Substitutions in a two-helix minibinder against a Coriobacteriia histidine kinase

The binder covered a mostly helical surface of a histidine kinase from Coriobacteriia, where a patch of hydrophobic and small residues was bordered by charged side chains, many of them basic. The target sequence may represent a single domain of the protein. All structures and effects on binding were computed, and none was measured.

Target sequence: MTNDQTAMLARYGIDYAEAMERFCGNESLFARIAVKYLDDPHVDALEAAMASGDAAAAEREAHSLKGVAGNLSFVRLYDLAARVTDALRANDIDSARTLMPDLRESHVAVLEALKNLEEWGLSTSMR

Starting binder, 64 residues: DDFDDYDYEQYKEALAIFLDIVKDILKELKKQVKKVKKKGKKAIKKVAKKFLKIIYRIWKRFFE

Predicted complex (target, then binder):
Amino acid sequence: MTNDQTAMLARYGIDYAEAMERFCGNESLFARIAVKYLDDPHVDALEAAMASGDAAAAEREAHSLKGVAGNLSFVRLYDLAARVTDALRANDIDSARTLMPDLRESHVAVLEALKNLEEWGLSTSMR
Amino acid sequence: DDFDDYDYEQYKEALAIFLDIVKDILKELKKQVKKVKKKGKKAIKKVAKKFLKIIYRIWKRFFE
């Protein structure tokens, strides 16, 4: 991972240095686990639960998303998921709903960064 | 006492996510052990210790 790539990931809300501290410098393991987020269902399920008024399901999905994002150092998404979780716990649905556009935006940014990371991993040849 | 269904369900979900991550970590550990097994027991132990540290740090993030 180059300094330019680390700076680019930071613009997408991914703290690569924090991730490497957690993964003991194992870049390939991090990348393998992180790219599985491309198929992660939690944001879509959270939005569906919010739309249907199922506050309990929404909180479960937000909390699960918080856990996933925290372990992968998706730091902006983590902050937003934590704030949505806290709002739903406090029965403050309006605050949670207000946060959802930013949460979706961060989610999309993370997906874009992970698509680039997967391509970089192939061209870098981390064998 | 105050342990309710909500807290239990969130714990179960966090545990399921954690265990799925551990499953992937163990798959990678097996690959790394295979790459170093001819280098001896000390090399194998060093790889295993690093992966256990990774698992512990992920557990702390979920449950701390």

In the starting model, the binder's first helix ran from target E59 and R89, past S64 and V68, to K36, I33, R32 and L29. Its second helix covered target R22, F23 and C24 and reached G67, G70 and N71. Each design was made from, and compared with, the best one so far, called the parent.

The first design carried I21K in helix 1, replacing an isoleucine that only grazed target I33. It was much less likely to bind, by the model, and the parent was retained. No reliable placement was obtained for the variant, so the contacts of the lysine were unknown. Position 21 lay beside the hydrophobic patch, where burying a charge would plausibly cost far more than the loss of one light contact.

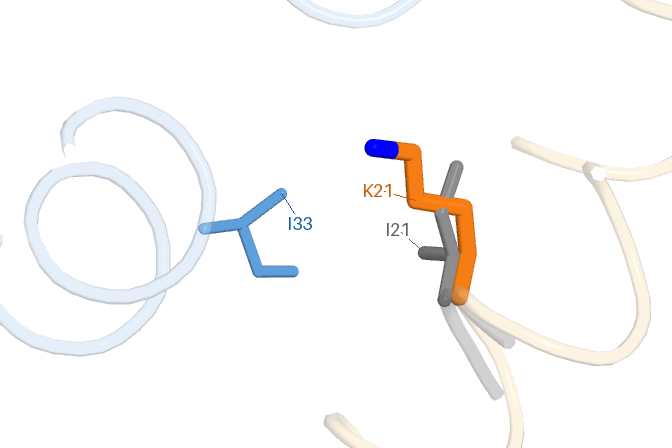
Binder substitution I21K beside target I33, with the old side chain in gray, the new one in orange and the target residue in blue. The close-ups each come from a single predicted structure, whose polar contacts are dashed; only those that persist from model to model count as bonds in the text.

In helix 2, I58D replaced an isoleucine that rested against target R22, F23 and N71. The substitution was predicted to be damaging and was dropped. The model could not place this variant with confidence either. Although aspartate might in principle pair with R22, the result suggested that nonpolar contact around F23 mattered more.

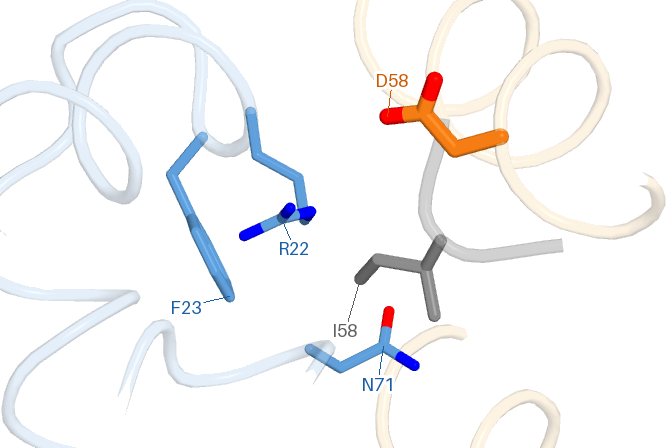
Binder substitution I58D, overlaid on the parent's pose, with target R22, F23 and N71.

K31R exchanged one basic residue for another in helix 1, where the lysine lay close to the like charge of target R32. This change was computed to be favorable, and the design became the parent. The arginine remained near R32, so the local contacts did not explain the gain. Elsewhere, binder E13 was no longer close to the negative charge of target E61, and binder Y6 lost its hydrogen bond to target R89.

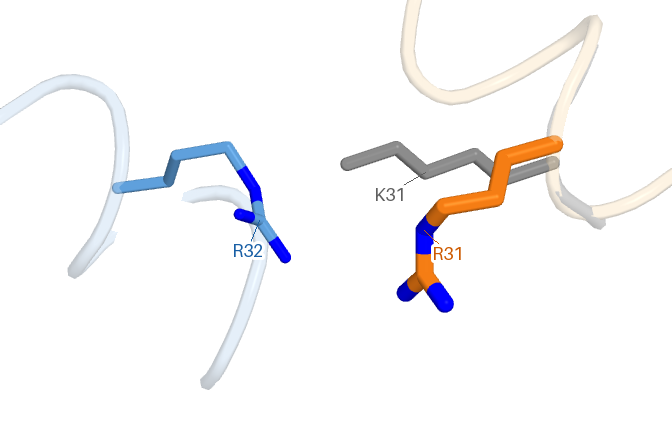
Binder substitution K31R next to target R32.

L26I altered a helix 1 leucine that made no consistent contact with the target. It was predicted to be tolerated, with no clear gain, and leucine was kept. The isoleucine likewise did not engage the target, although binder E13 again approached target E61. A neutral result was consistent with an exchange of similar hydrophobic residues away from the interface.

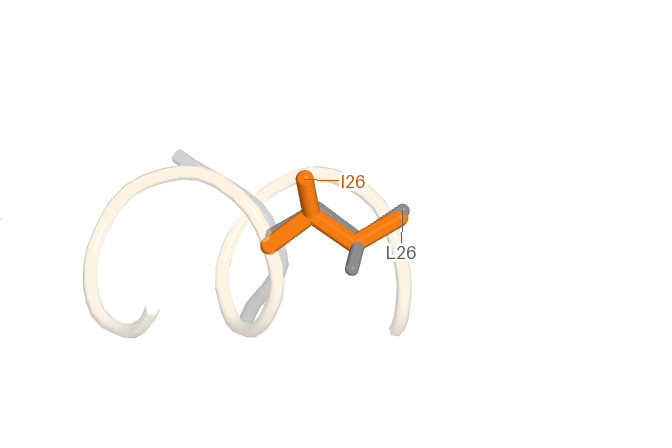
Binder substitution L26I, with no target residue near enough to be drawn.

I17A shortened a helix 1 side chain that sat against target S64 and V68. The model rated the design less likely to bind, and it was set aside. Alanine kept only a marginal contact with V68. The bulk of isoleucine was probably needed to fill the space between the binder helix and these fairly small target residues.

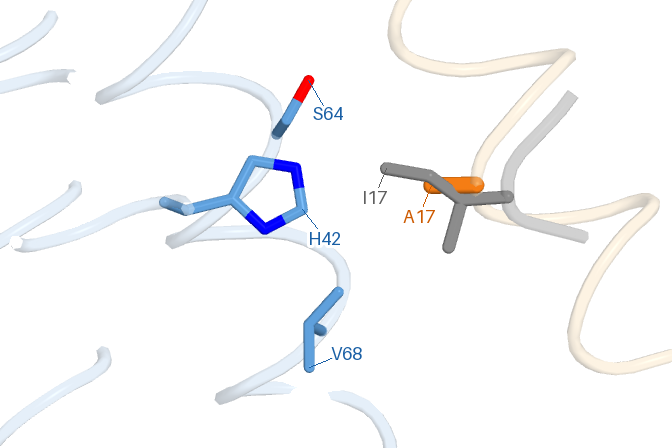
Binder substitution I17A with target H42, S64 and V68.

Near the start of helix 1, Y6R replaced a tyrosine that, in the parent, only brushed target A56 and E59. The substitution was predicted to be advantageous and was carried forward with K31R. Arginine lay along E59 and formed a salt bridge with it. It also came close to the positive charge of target R89, but the new ion pair apparently outweighed any repulsion.

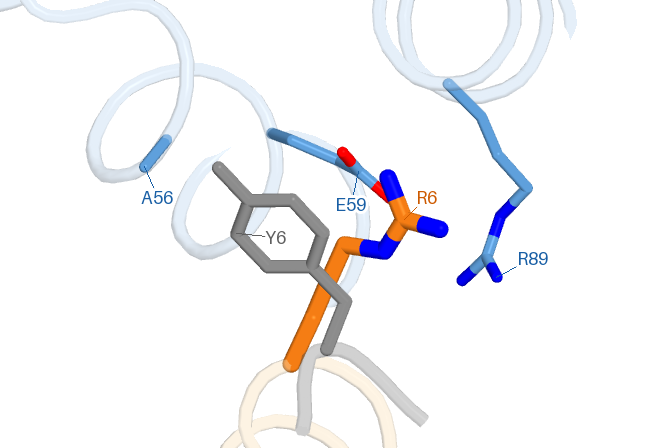
Binder substitution Y6R with target A56, E59 and R89.

One helical turn along, Q10Y replaced a glutamine that hydrogen-bonded to target E59 and R89 and leaned on H63. The change was computed to be unfavorable, so glutamine stayed. Tyrosine kept a hydrogen bond to E59 and packed against E59 and H63, but the bond to R89 was gone. Glutamine's amide, which can donate and accept hydrogen bonds at once, probably bridged the oppositely charged pair better. Helix 2 contacts also shifted, with binder K50 leaving target C24 and binder R61 replacing I58 against target N71.

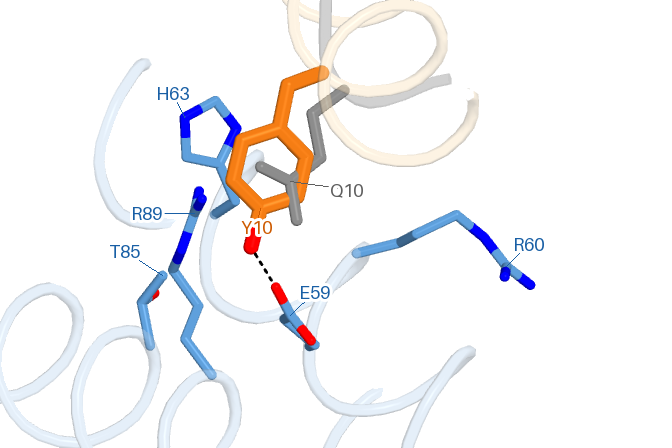
Binder substitution Q10Y among target E59, R60, H63, T85 and R89.

D24H altered a helix 1 aspartate that lay against target K36 and formed a salt bridge with it. By the model, this design was less likely to bind, and it was not kept. Histidine still touched K36, but the salt bridge was lost, and a few packing contacts changed elsewhere. Because histidine is mostly uncharged at neutral pH, the result pointed to negative charge as the useful property at position 24.

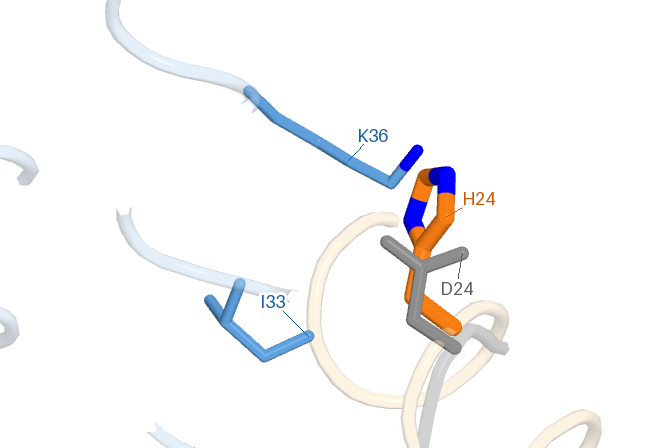
Binder substitution D24H with target I33 and K36.

R6P removed the arginine that was paired with target E59 and lay near R89. It was predicted to be damaging, and the parent kept R6. Proline made no lasting contact with the target. Loss of the salt bridge was the simplest explanation and agreed with the earlier advantage of arginine over tyrosine, although proline may also have disturbed the beginning of the helix.

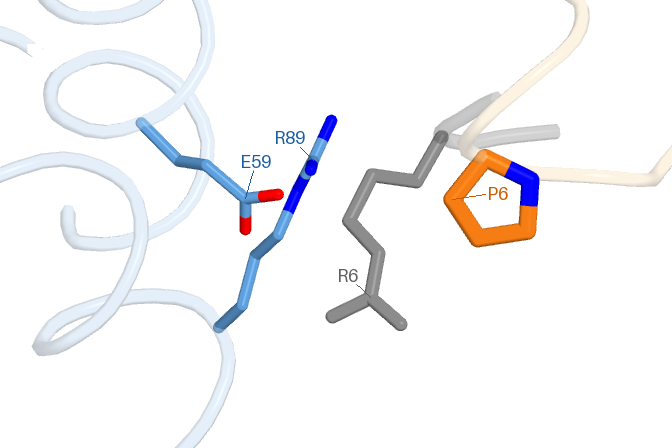
Binder substitution R6P with target E59 and R89.

In helix 2, R57K replaced an arginine that hydrogen-bonded to the backbone of target E21 and lay across R22 and C24. The computed effect was neutral, and the parent was unchanged. Lysine preserved these contacts and added a salt bridge to E21. Either long basic side chain seemed to serve, and the extra ion pair may have been too exposed to water to add much.

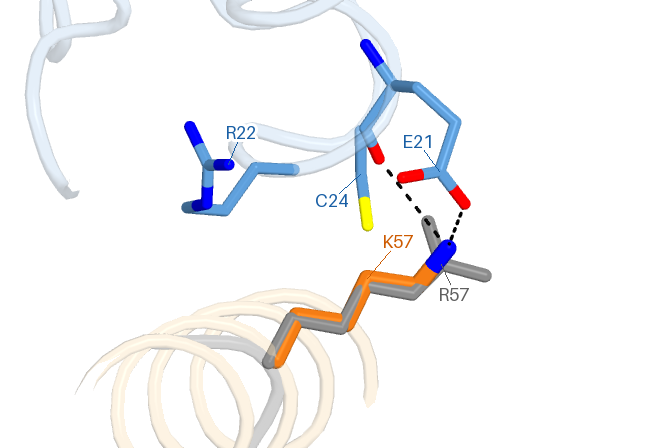
Binder substitution R57K with target E21, R22 and C24.

D20W put tryptophan in place of the other helix 1 aspartate that formed a salt bridge with target K36. The substitution was computed to be unfavorable and was discarded. The ring packed against K36, while binder R6 gained a hydrogen bond to the backbone of target R89 and binder R61 took over from I58 at target N71. These contacts apparently did not make up for the lost charge pair.

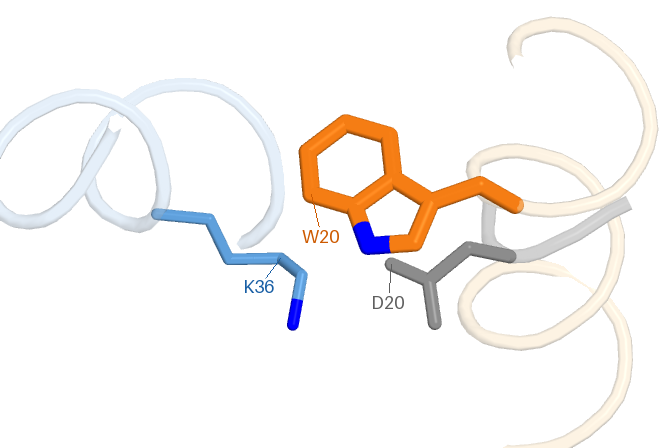
Binder substitution D20W beside target K36.

D20Y replaced the same aspartate, the partner of target K36, with a smaller and more polar aromatic residue. This design was also less likely to bind, by the model, and D20 was retained. Tyrosine scarcely reached K36. Binder I21 and R61 gained packing against target I33 and N71, respectively, while binder K50 lost contact with target C24. Together, the two aromatic variants suggested that K36 was better served by an opposite charge than by a ring.

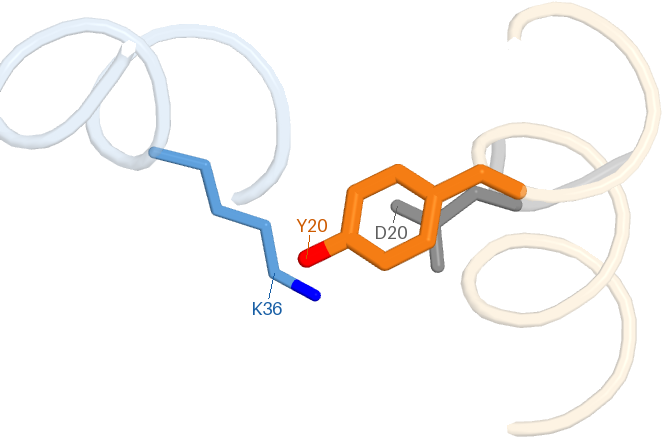
Binder substitution D20Y beside target K36.

Further along helix 1, Q32M changed a glutamine that made glancing contact with M126 and R127 at the target's C terminus. It was predicted to be tolerated but offered no advantage, and it was not adopted. Methionine found no stable partner, and packing was lost between binder D24 and target K36 and between binder R57 and target C24. Position 32 appeared to contribute little to the interface with either side chain.

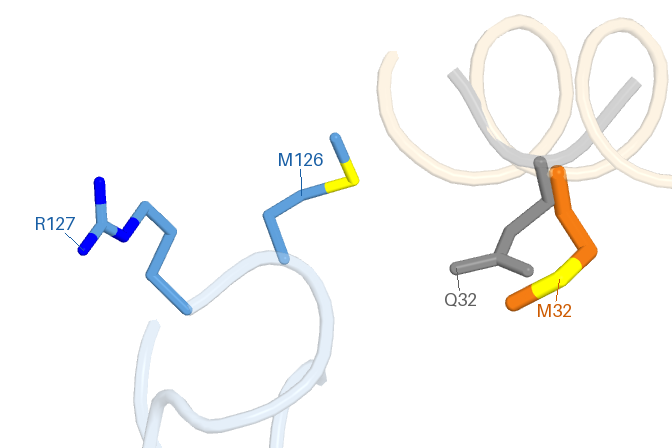
Binder substitution Q32M with target M126 and R127.

Near the end of helix 2, F62M replaced a phenylalanine that lay against target G67 and N71. The model found this design more likely to bind, and it became the parent, now carrying Y6R+K31R+F62M. Methionine packed against N71 alone, and binder I58 lost its own contact with that residue. The contacts therefore did not account for the gain, though a flexible, unbranched side chain may have fitted this surface more easily than a rigid ring.

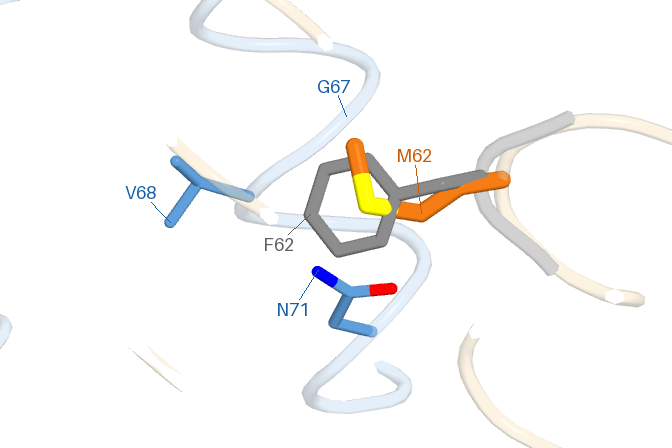
Binder substitution F62M with target G67, V68 and N71.

M62I then exchanged that methionine, which touched target N71, for a hydrophobic residue of similar size. The substitution was predicted to be severely damaging, and methionine was kept. Isoleucine still met N71, as binder R61 now did too, and binder R6 was no longer near target R89. None of this explained so large a loss. One possibility was that isoleucine, which unlike methionine and phenylalanine branches right next to the backbone, crowded the approach to the target helix.

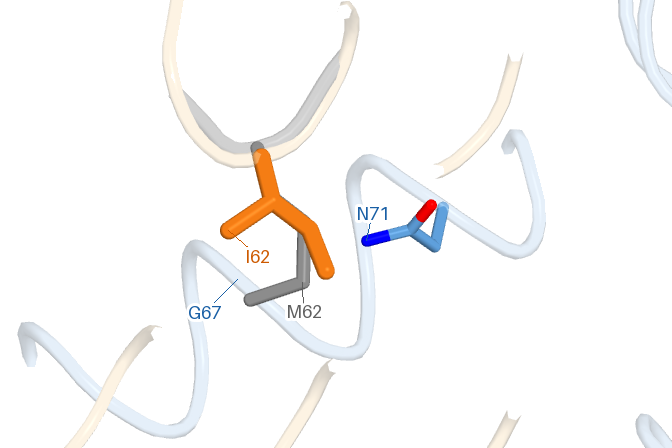
Binder substitution M62I with target G67 and N71.

E9Q removed the charge from a helix 1 glutamate that lay at the edge of contact with target R60. Predicted binding was essentially unchanged, and the parent stood. Glutamine touched R60 just as lightly, which suggested that the charge at position 9 had done little for the interface.

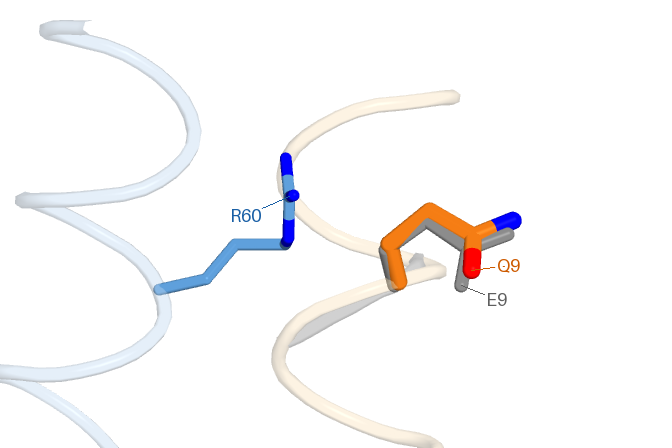
Binder substitution E9Q near target R60.

The best design overall was Y6R+K31R+F62M. By the model, it was much more likely to bind than the starting binder, and its interface was predicted with confidence. In addition to the pairing of binder R6 with target E59, it showed salt bridges absent at the start, from binder D7 to target R89 and from binder E13 to target R60.

Final binder sequence: DDFDDRDYEQYKEALAIFLDIVKDILKELKRQVKKVKKKGKKAIKKVAKKFLKIIYRIWKRMFE

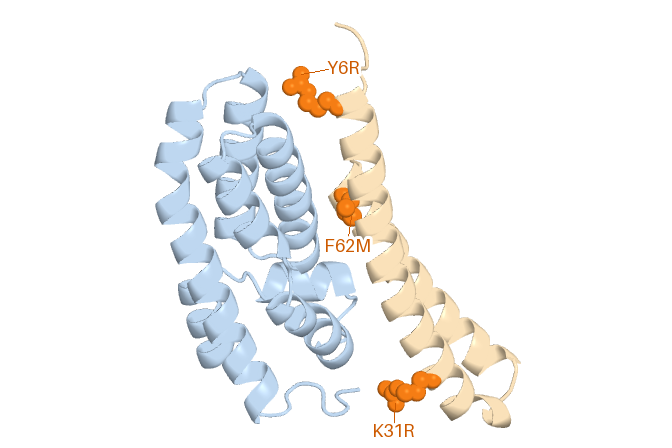
The whole final complex, with the target in pale blue, the binder in pale orange and the side chains that differ from the start as orange spheres.

Taken together, the predictions favored a binder with a hydrophobic center and polar partners for the target's charged rim. In the center, they favored isoleucine at binder position 17 against target S64 and V68, at 21 against I33, and at 58 against R22 and F23. Binder I25 and I54 completed this patch around target L29, although neither was varied. At position 62, facing target N71, methionine was preferred to phenylalanine and strongly preferred to isoleucine. On the rim, the model favored aspartates at positions 20 and 24 for target K36, arginine at 6 for target E59, and glutamine at 10 between target E59 and R89. Position 57 accepted either arginine or lysine, position 31 did better with arginine for no evident reason, and the changes at 9, 26 and 32 made little difference. The predictions argued against placing charges in the hydrophobic center, shrinking position 17, trading the aspartates or the bridging glutamine for aromatic rings, and putting proline at position 6.